# Binder variants against phosphoribosyl-AMP cyclohydrolase

Target, phosphoribosyl-AMP cyclohydrolase: MEKQYNPREFHPPLSGAGPKEAIDFEKGGGLVPAVVQEWGTGMVLMLAWVNKEALFLSMETGYAHYYSRSRNKLWKKGETSGHIQKIREILIDCDGDTILYIVEQTGPACHTGAKSCFFRRLSN

Starting minibinder: QRFSRRELERQVRSMKRALRRDPKEYVRDGIELVGILHKNGANDLARELIEFARRRFGERAEVYRLLKRMLDFANSP

Folding the sequences together gives this model.
């Protein structure tokens, strides 16, 4: 009996680097969106924006950093609340204009206290 | 955002004062400033800030290493 793929089951990203793909910050005016996914569960936790400096800090520290468009400032997720995101992997999409943070989430990702920011339904 | 050379020089002086006071509190602001300096064609000012951090805190200090690595990252294609 063939095992059916479970889309909620996380699997590790493919190993190795392909040809060098630059992240296209120019297309978004210095910013790219970052999808944030929980390691192990595959749950999408949130989406936020990343500039070059935030990406640098995320890679160097191993903890997710973002750029606040409203405040024009870098920020570390969970610095005040303790709800930090330890990075397991950073991936780039096929077009180089979106990144994926795979993280170990401490506590809820949403400021509302929800595990994920995506908890309100618009569809049935 | 574009800044005049004079404004960038003031920001570097202000950043040096902030880093002397509390390097852990201000290192992220320093990294942002390195990004700004690079975008405005002022890598010489970025290197000045990095050298200040090296002299003040030493080559092993995280603040120096992060600022240096940020400029290297900004310069990479």
């Amino acid at each position: 009996m063939e095992k059916q793929y479970n889309p909620r089951e996380f699997h590790p990203p493919l190993s190795g680097a392909g040809p060098k793909e630059a992240i296209d910050f120019e297309k978004g005016g210095g910013l790219v969106p970052a999808v944030v996914q929980e390691w192990g569960t595959g749950m999408v936790l949130m989406l936020a924006w990343v500039n070059k400096e935030a990406l640098f800090l995320s890679m160097e520290t191993g903890y997710a950093h973002y750029y606040s468009r409203s405040r024009n400032k870098l920020w570390k997720k969970g610095e005040t609340s303790g709800h930090i995101q330890k990075i397991r992997e950073i991936l780039i999409d096929c077009d180089g204009d979106t990144i994926l943070y795979i993280v170990e989430q401490t506590g809820p990702a949403c400021h509302t206290g929800a595990k994920s920011c995506f908890f309100r339904r618009l569809s049935n | 955002q574009r800044f005049s050379r004079r404004e960038l020089e003031r920001q570097v002086r202000s950043m040096k004062r902030a880093l002397r006071r509390d390097p852990k509190e201000y290192v992220r602001d320093g990294i942002e400033l390195v990004g700004i300096l690079h975008k405005n064609g002022a890598n010489d000012l970025a290197r000045e800030l990095i050298e200040f951090a090296r002299r003040r805190f030493g080559e092993r200090a995280e603040v120096y290493r992060l600022l240096k690595r940020m400029l290297d990252f900004a310069n990479s294609p």

All structures and binding effects described here are computed, and none has been tested by experiment.

## Binder helices 2 and 4

Is R69G/A74V deleterious to binding of the target?

No, it is predicted to be advantageous. In binder helix 4, glycine gives up R69's salt bridge to target E60 and most of its packing against F56, while V74 only brushes target K20 and K52. Binder S76 and the F73 backbone gain hydrogen bonds to target K20, which may help, though neither replacement can be credited alone. This candidate becomes the template, the best design so far, on which further replacements are made and judged.

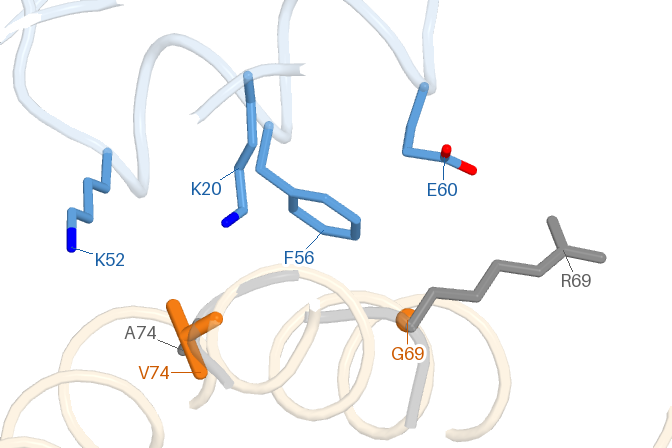
R69G/A74V near target K20, K52, F56 and E60, with old side chains gray, new ones orange and target residues blue. In every panel, a dashed line is a polar contact in that particular model; some don't hold up in repeat predictions, and the text doesn't count them.

I'm tempted to drop G35E/M70K from the panel. Would that mean missing a better binder?

No, drop it; predicted binding declines sharply. In the template, G35 of helix 2 lies close to target E53, and M70 rests against target E53 and F56. The candidate has no reliable bound position, perhaps because this close fit cannot accommodate added charges.

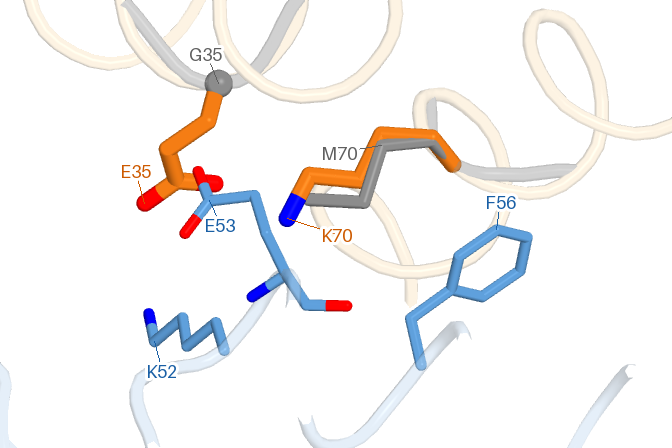
G35E/M70K overlaid on the template's pose, with target K52, E53 and F56.

Is the I31W variant worth pursuing for binding?

No, it is expected to bind far worse. I31 in helix 2 nestles against target E53, F56 and L57, and with tryptophan there no convincing complex forms. The ring is probably too bulky for the space.

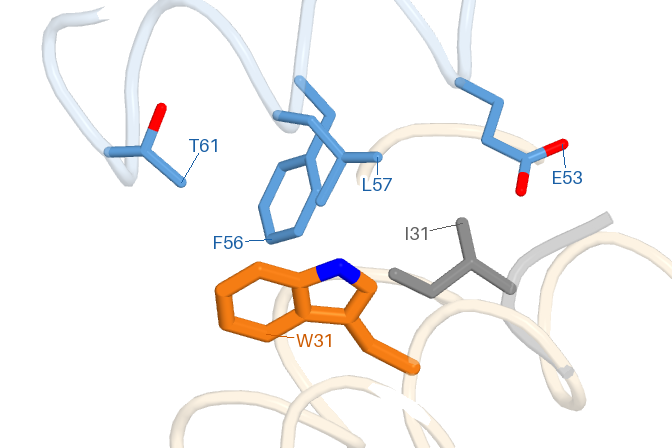
I31W with target E53, F56, L57 and T61.

## Binder helix 1 and the surface around target F56

Is A18S a gain-of-affinity replacement?

No, predicted affinity is essentially unchanged. Neither alanine nor serine at this helix 1 position keeps contact with the target, so the added hydroxyl presumably has little to offer. The template retains A18.

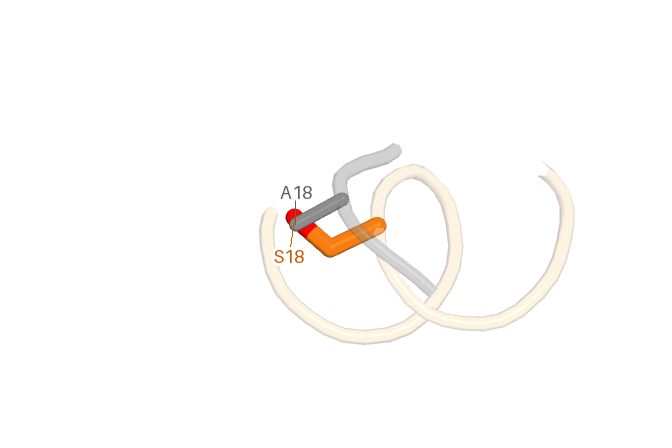
A18S, with no target residue near enough to draw.

Is F73M deleterious to binding?

Yes, modeled binding is weaker. F73 in helix 4 spreads across target K20, K52, L55 and F56, of which methionine keeps only K52 and F56. The hydrogen bonds from binder positions 73 and 76 to target K20 also disappear. A broad ring seems to cover this patch better than a slender, flexible chain.

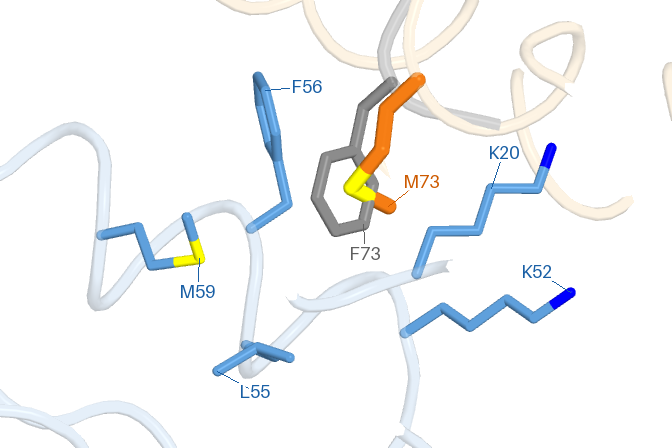
F73M with target K20, K52, L55, F56 and M59.

Would dropping G35Q/L66S mean missing a better binder?

No, predicted binding falls steeply. Glutamine adds bulk where G35 approaches target E53, and serine removes the helix 4 leucine that lies against target F56 and E60. Either crowding or lost nonpolar contact could explain why the candidate finds no dependable placement.

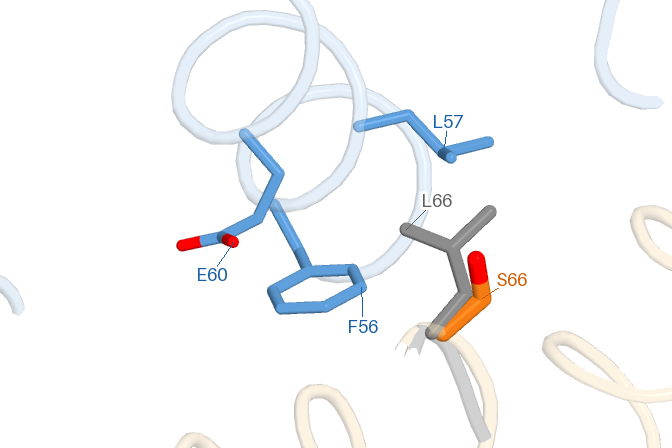
L66S overlaid on the template's pose, with target F56, L57 and E60.

Is I31V worth pursuing?

Not for binding, which is computed to be about the same. Valine reaches target E53, F56 and L57 just as isoleucine does, suggesting that a slightly smaller branched side chain suffices. Elsewhere, binder F73 picks up target M59, while binder E32 loses its hydrogen bond to the backbone of target L74. The template keeps I31.

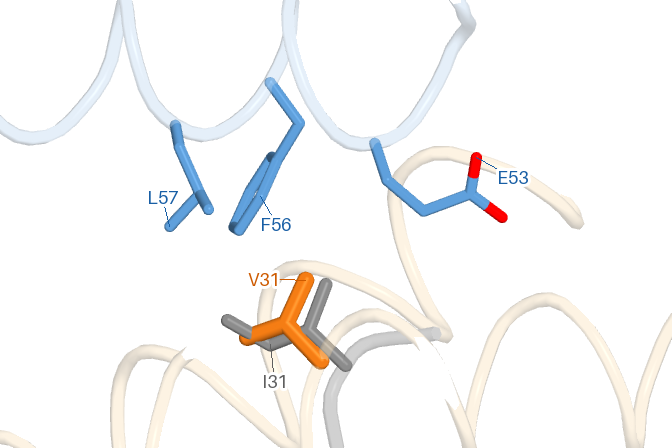
I31V with target E53, F56 and L57.

## Around target K20, K52 and L74

Is K39D a gain-of-affinity replacement?

Yes, predicted affinity improves. K39 in helix 2 pairs with target E53 in the starting design but has no steady partner in the template. Aspartate forms a salt bridge with target K52, so a negative charge appears better suited to this spot. D39 is carried forward.

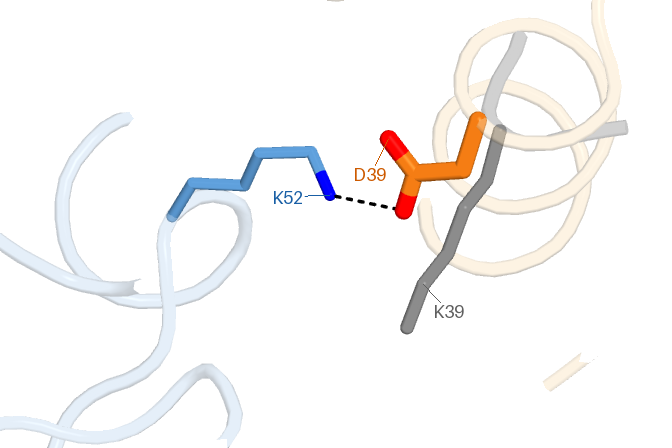
K39D with target K52.

Is E32M/D39Y deleterious to binding?

Yes, the prediction is strongly unfavorable. In helix 2, E32's hydrogen bond to the target L74 backbone and D39's salt bridge to target K52 both go. The binder sits differently, with M32 against target F56, M59 and E60, and Y39 against target E53 and F56. With the whole arrangement changed, neither replacement can be judged separately.

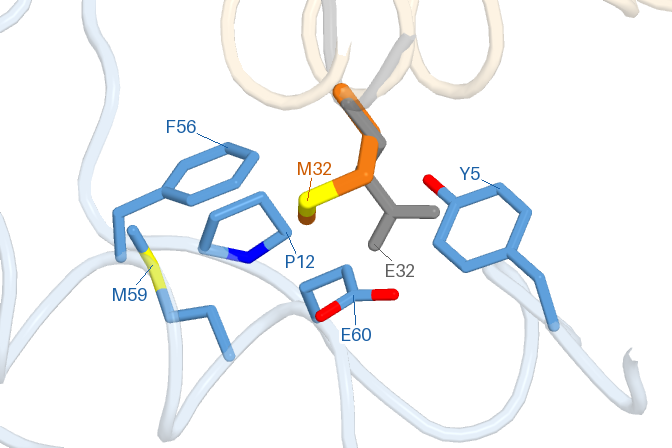
E32M with the earlier binder overlaid on the new pose, beside target Y5, P12, F56, M59 and E60.

I'm tempted to drop S76A. Would I miss a better binder?

No, it is expected to bind about the same. In this template, S76 in the binder's terminal loop only grazes target K20 and E21, and alanine still grazes K20. The hydroxyl seems to contribute little, and the template is unchanged.

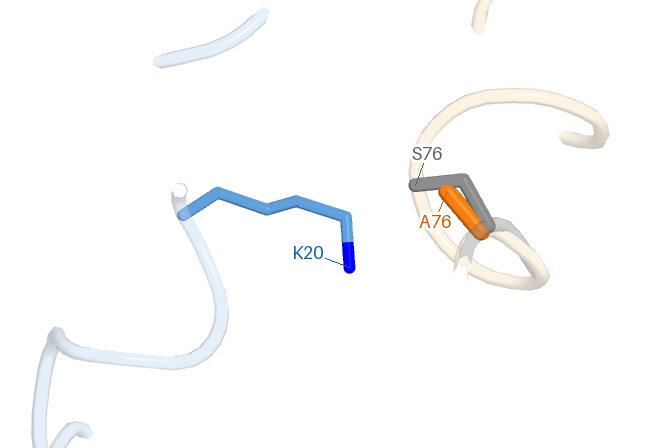
S76A with target K20.

Is E32K/F73V worth pursuing for binding?

No, modeled binding is far worse. K32 hydrogen bonds to target N72 in place of target L74. V73 touches only target F56, giving up K20, K52, L55 and M59. That shrinkage echoes F73M, although the charge reversal may share the blame.

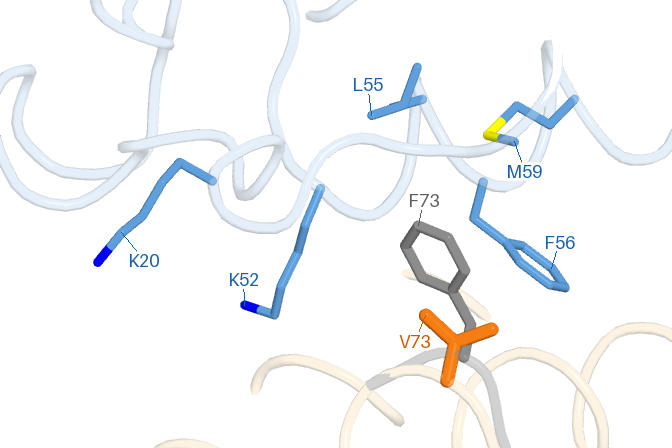
F73V with target K20, K52, L55, F56 and M59.

Is M70R a gain-of-affinity replacement?

No, it greatly reduces predicted affinity. Binder M70 fits against target K52, E53 and F56, whereas arginine leaves the complex poorly defined. A large charged group probably cannot stand in for nonpolar methionine here, which also fits the result for G35E/M70K.

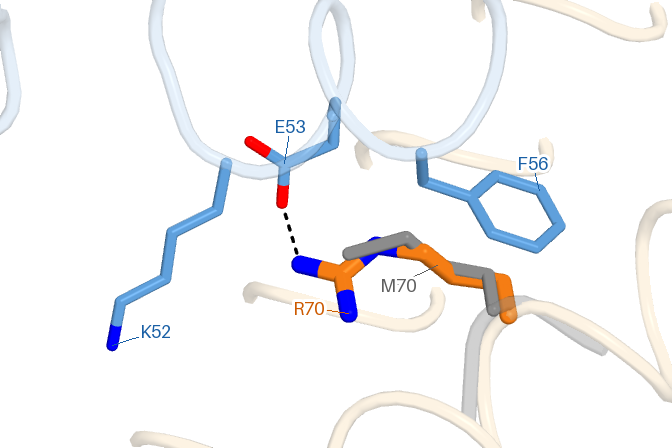
M70R with target K52, E53 and F56.

Is E32M on its own deleterious to binding?

No, it is predicted to help. Methionine gives up the hydrogen bond to the target L74 backbone but still lies against that residue and adds target E53 and Y67. Binder L66 also gains contact with target L57. Broader packing apparently outweighs the lost bond, and M32 joins the template. The poor showing of E32M/D39Y therefore points to D39Y, alone or in combination.

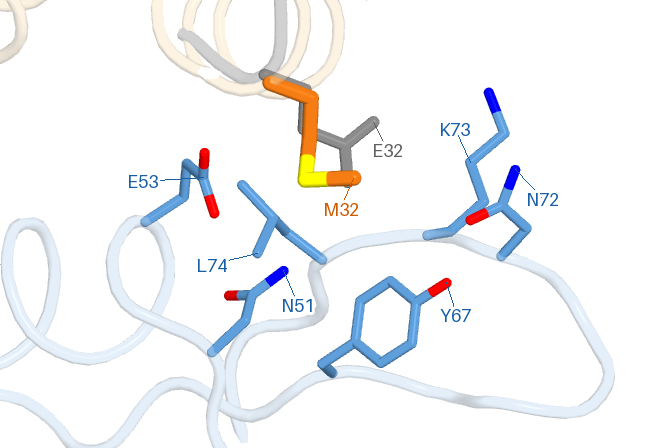
E32M with target N51, E53, Y67, N72, K73 and L74.

## The target helix bearing L57 and E60, and its surroundings

Would leaving out L66M/S76P mean missing a better binder?

No, computed binding is about the same. M66 keeps target F56 and trades L57 for E60, while P76 loses the hydrogen bond that the S76 backbone makes to target K20 in this template. Both replacements seem tolerated, though their effects could cancel, and the template stays as it is.

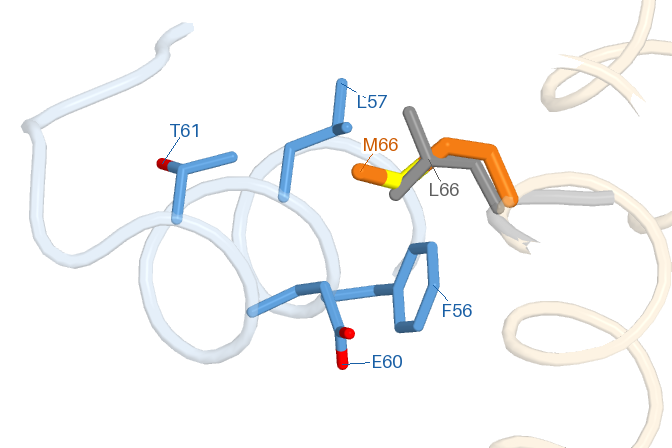
L66M with target F56, L57, E60 and T61.

Is R28M worth pursuing?

No, it is expected to bind worse. Methionine preserves this helix 2 position's packing against target L57 and L74 but cannot form arginine's salt bridge with target E79, the likely cause of the decline. Binder I31 also loses target F56, and binder F73 loses target K52.

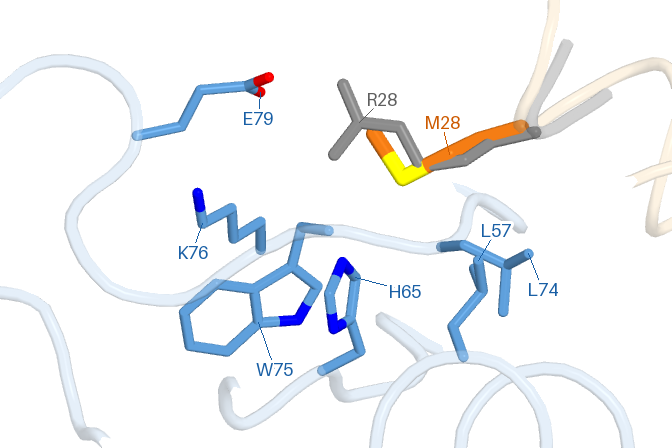
R28M with target L57, H65, L74, W75, K76 and E79.

Is G69L a gain-of-affinity replacement?

No, it lowers modeled affinity. Where glycine scarcely meets target F56, leucine leans on F56 and E60, and binder R65 gains a salt bridge to target E60. However, binder L66 loses target L57, and binder M70 and F73 lose target K52. The added bulk may nudge helix 4 away from more useful contacts.

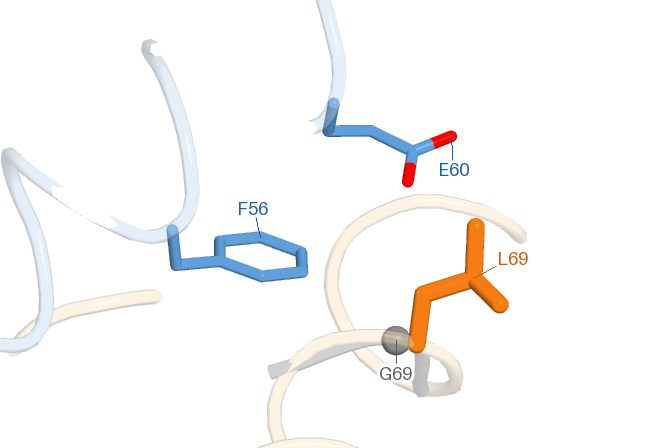
G69L with target F56 and E60.

Is I36R/S76P deleterious to binding?

No, it is predicted to be advantageous. R36 in helix 2 only skims target E53, as isoleucine does, and P76 gives up the backbone hydrogen bond to target K20, so the contacts do not explain the gain. Attraction between arginine and the nearby glutamate is possible, but neither replacement is tested alone. Both enter the template.

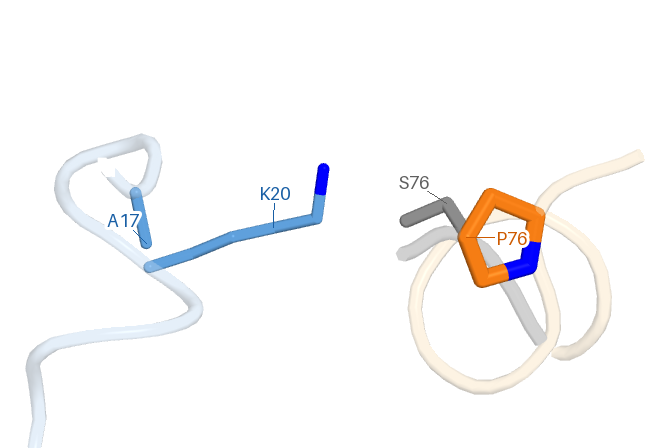
S76P with target A17 and K20.

I'm tempted to drop G69M/V74Y. Would that cost me a better binder?

No, drop it; expected binding is much weaker. M69 adds packing against target F56 and E60, and Y74 keeps valine's contact with target K52 while hydrogen bonding to its backbone. Yet binder F73 loses target L55. As with G69L, larger side chains may disturb how helix 4 sits, though the share of each is unknown.

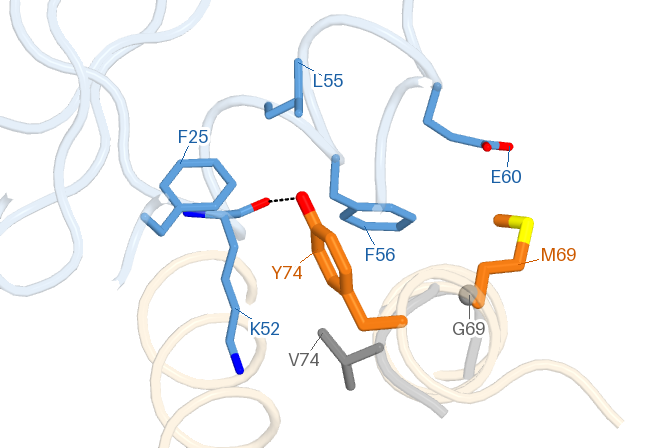
G69M/V74Y with target F25, K52, L55, F56 and E60.

Is I31N/L66Y worth pursuing for binding?

No, it is predicted to bind far worse. Polar N31 makes only glancing contact with target E53, F56 and L57, where isoleucine sits snugly. Y66 keeps target L57 but exchanges F56 for E60. Both positions loosen their hold on target F56, a plausible reason for the decline.

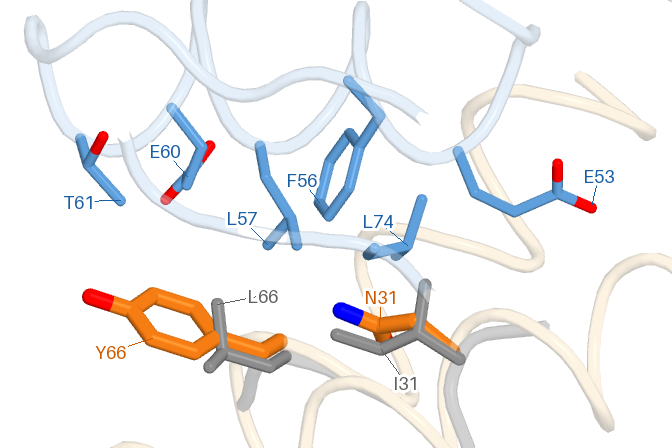
I31N/L66Y with target E53, F56, L57, E60, T61 and L74.

## The whole interface

Which candidate ranks highest?

The one carrying E32M/I36R/K39D/R69G/A74V/S76P is predicted to bind far better than the start, with a confidently modeled interface.

Its sequence: QRFSRRELERQVRSMKRALRRDPKEYVRDGIMLVGRLHDNGANDLARELIEFARRRFGERAEVYRLLKGMLDFVNPP

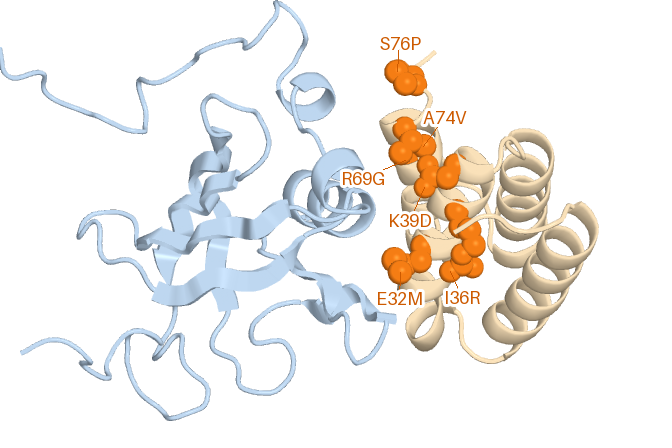
The final complex, target pale blue and binder pale orange, with side chains that differ from the start as orange spheres.

What does this target want from a binder?

The predictions favor a closely fitted nonpolar surface around target F56: a compact branched residue at binder position 31, leucine or possibly methionine at 66, methionine at 70 and phenylalanine at 73. Beside that core, they favor binder M32 against target Y67 and L74, with salt bridges from binder R28 to target E79 and from binder D39 to target K52. Binder positions 18 and 76 appear tolerant.

On the binder, the predictions argue against a bulky ring at 31, positive charge at 70, losing the ring at 73 and giving up either salt bridge. Glycine is favored at 69 and is the cautious choice at 35, where larger residues appear only in paired replacements. Added contacts seem to help only when the existing packing survives.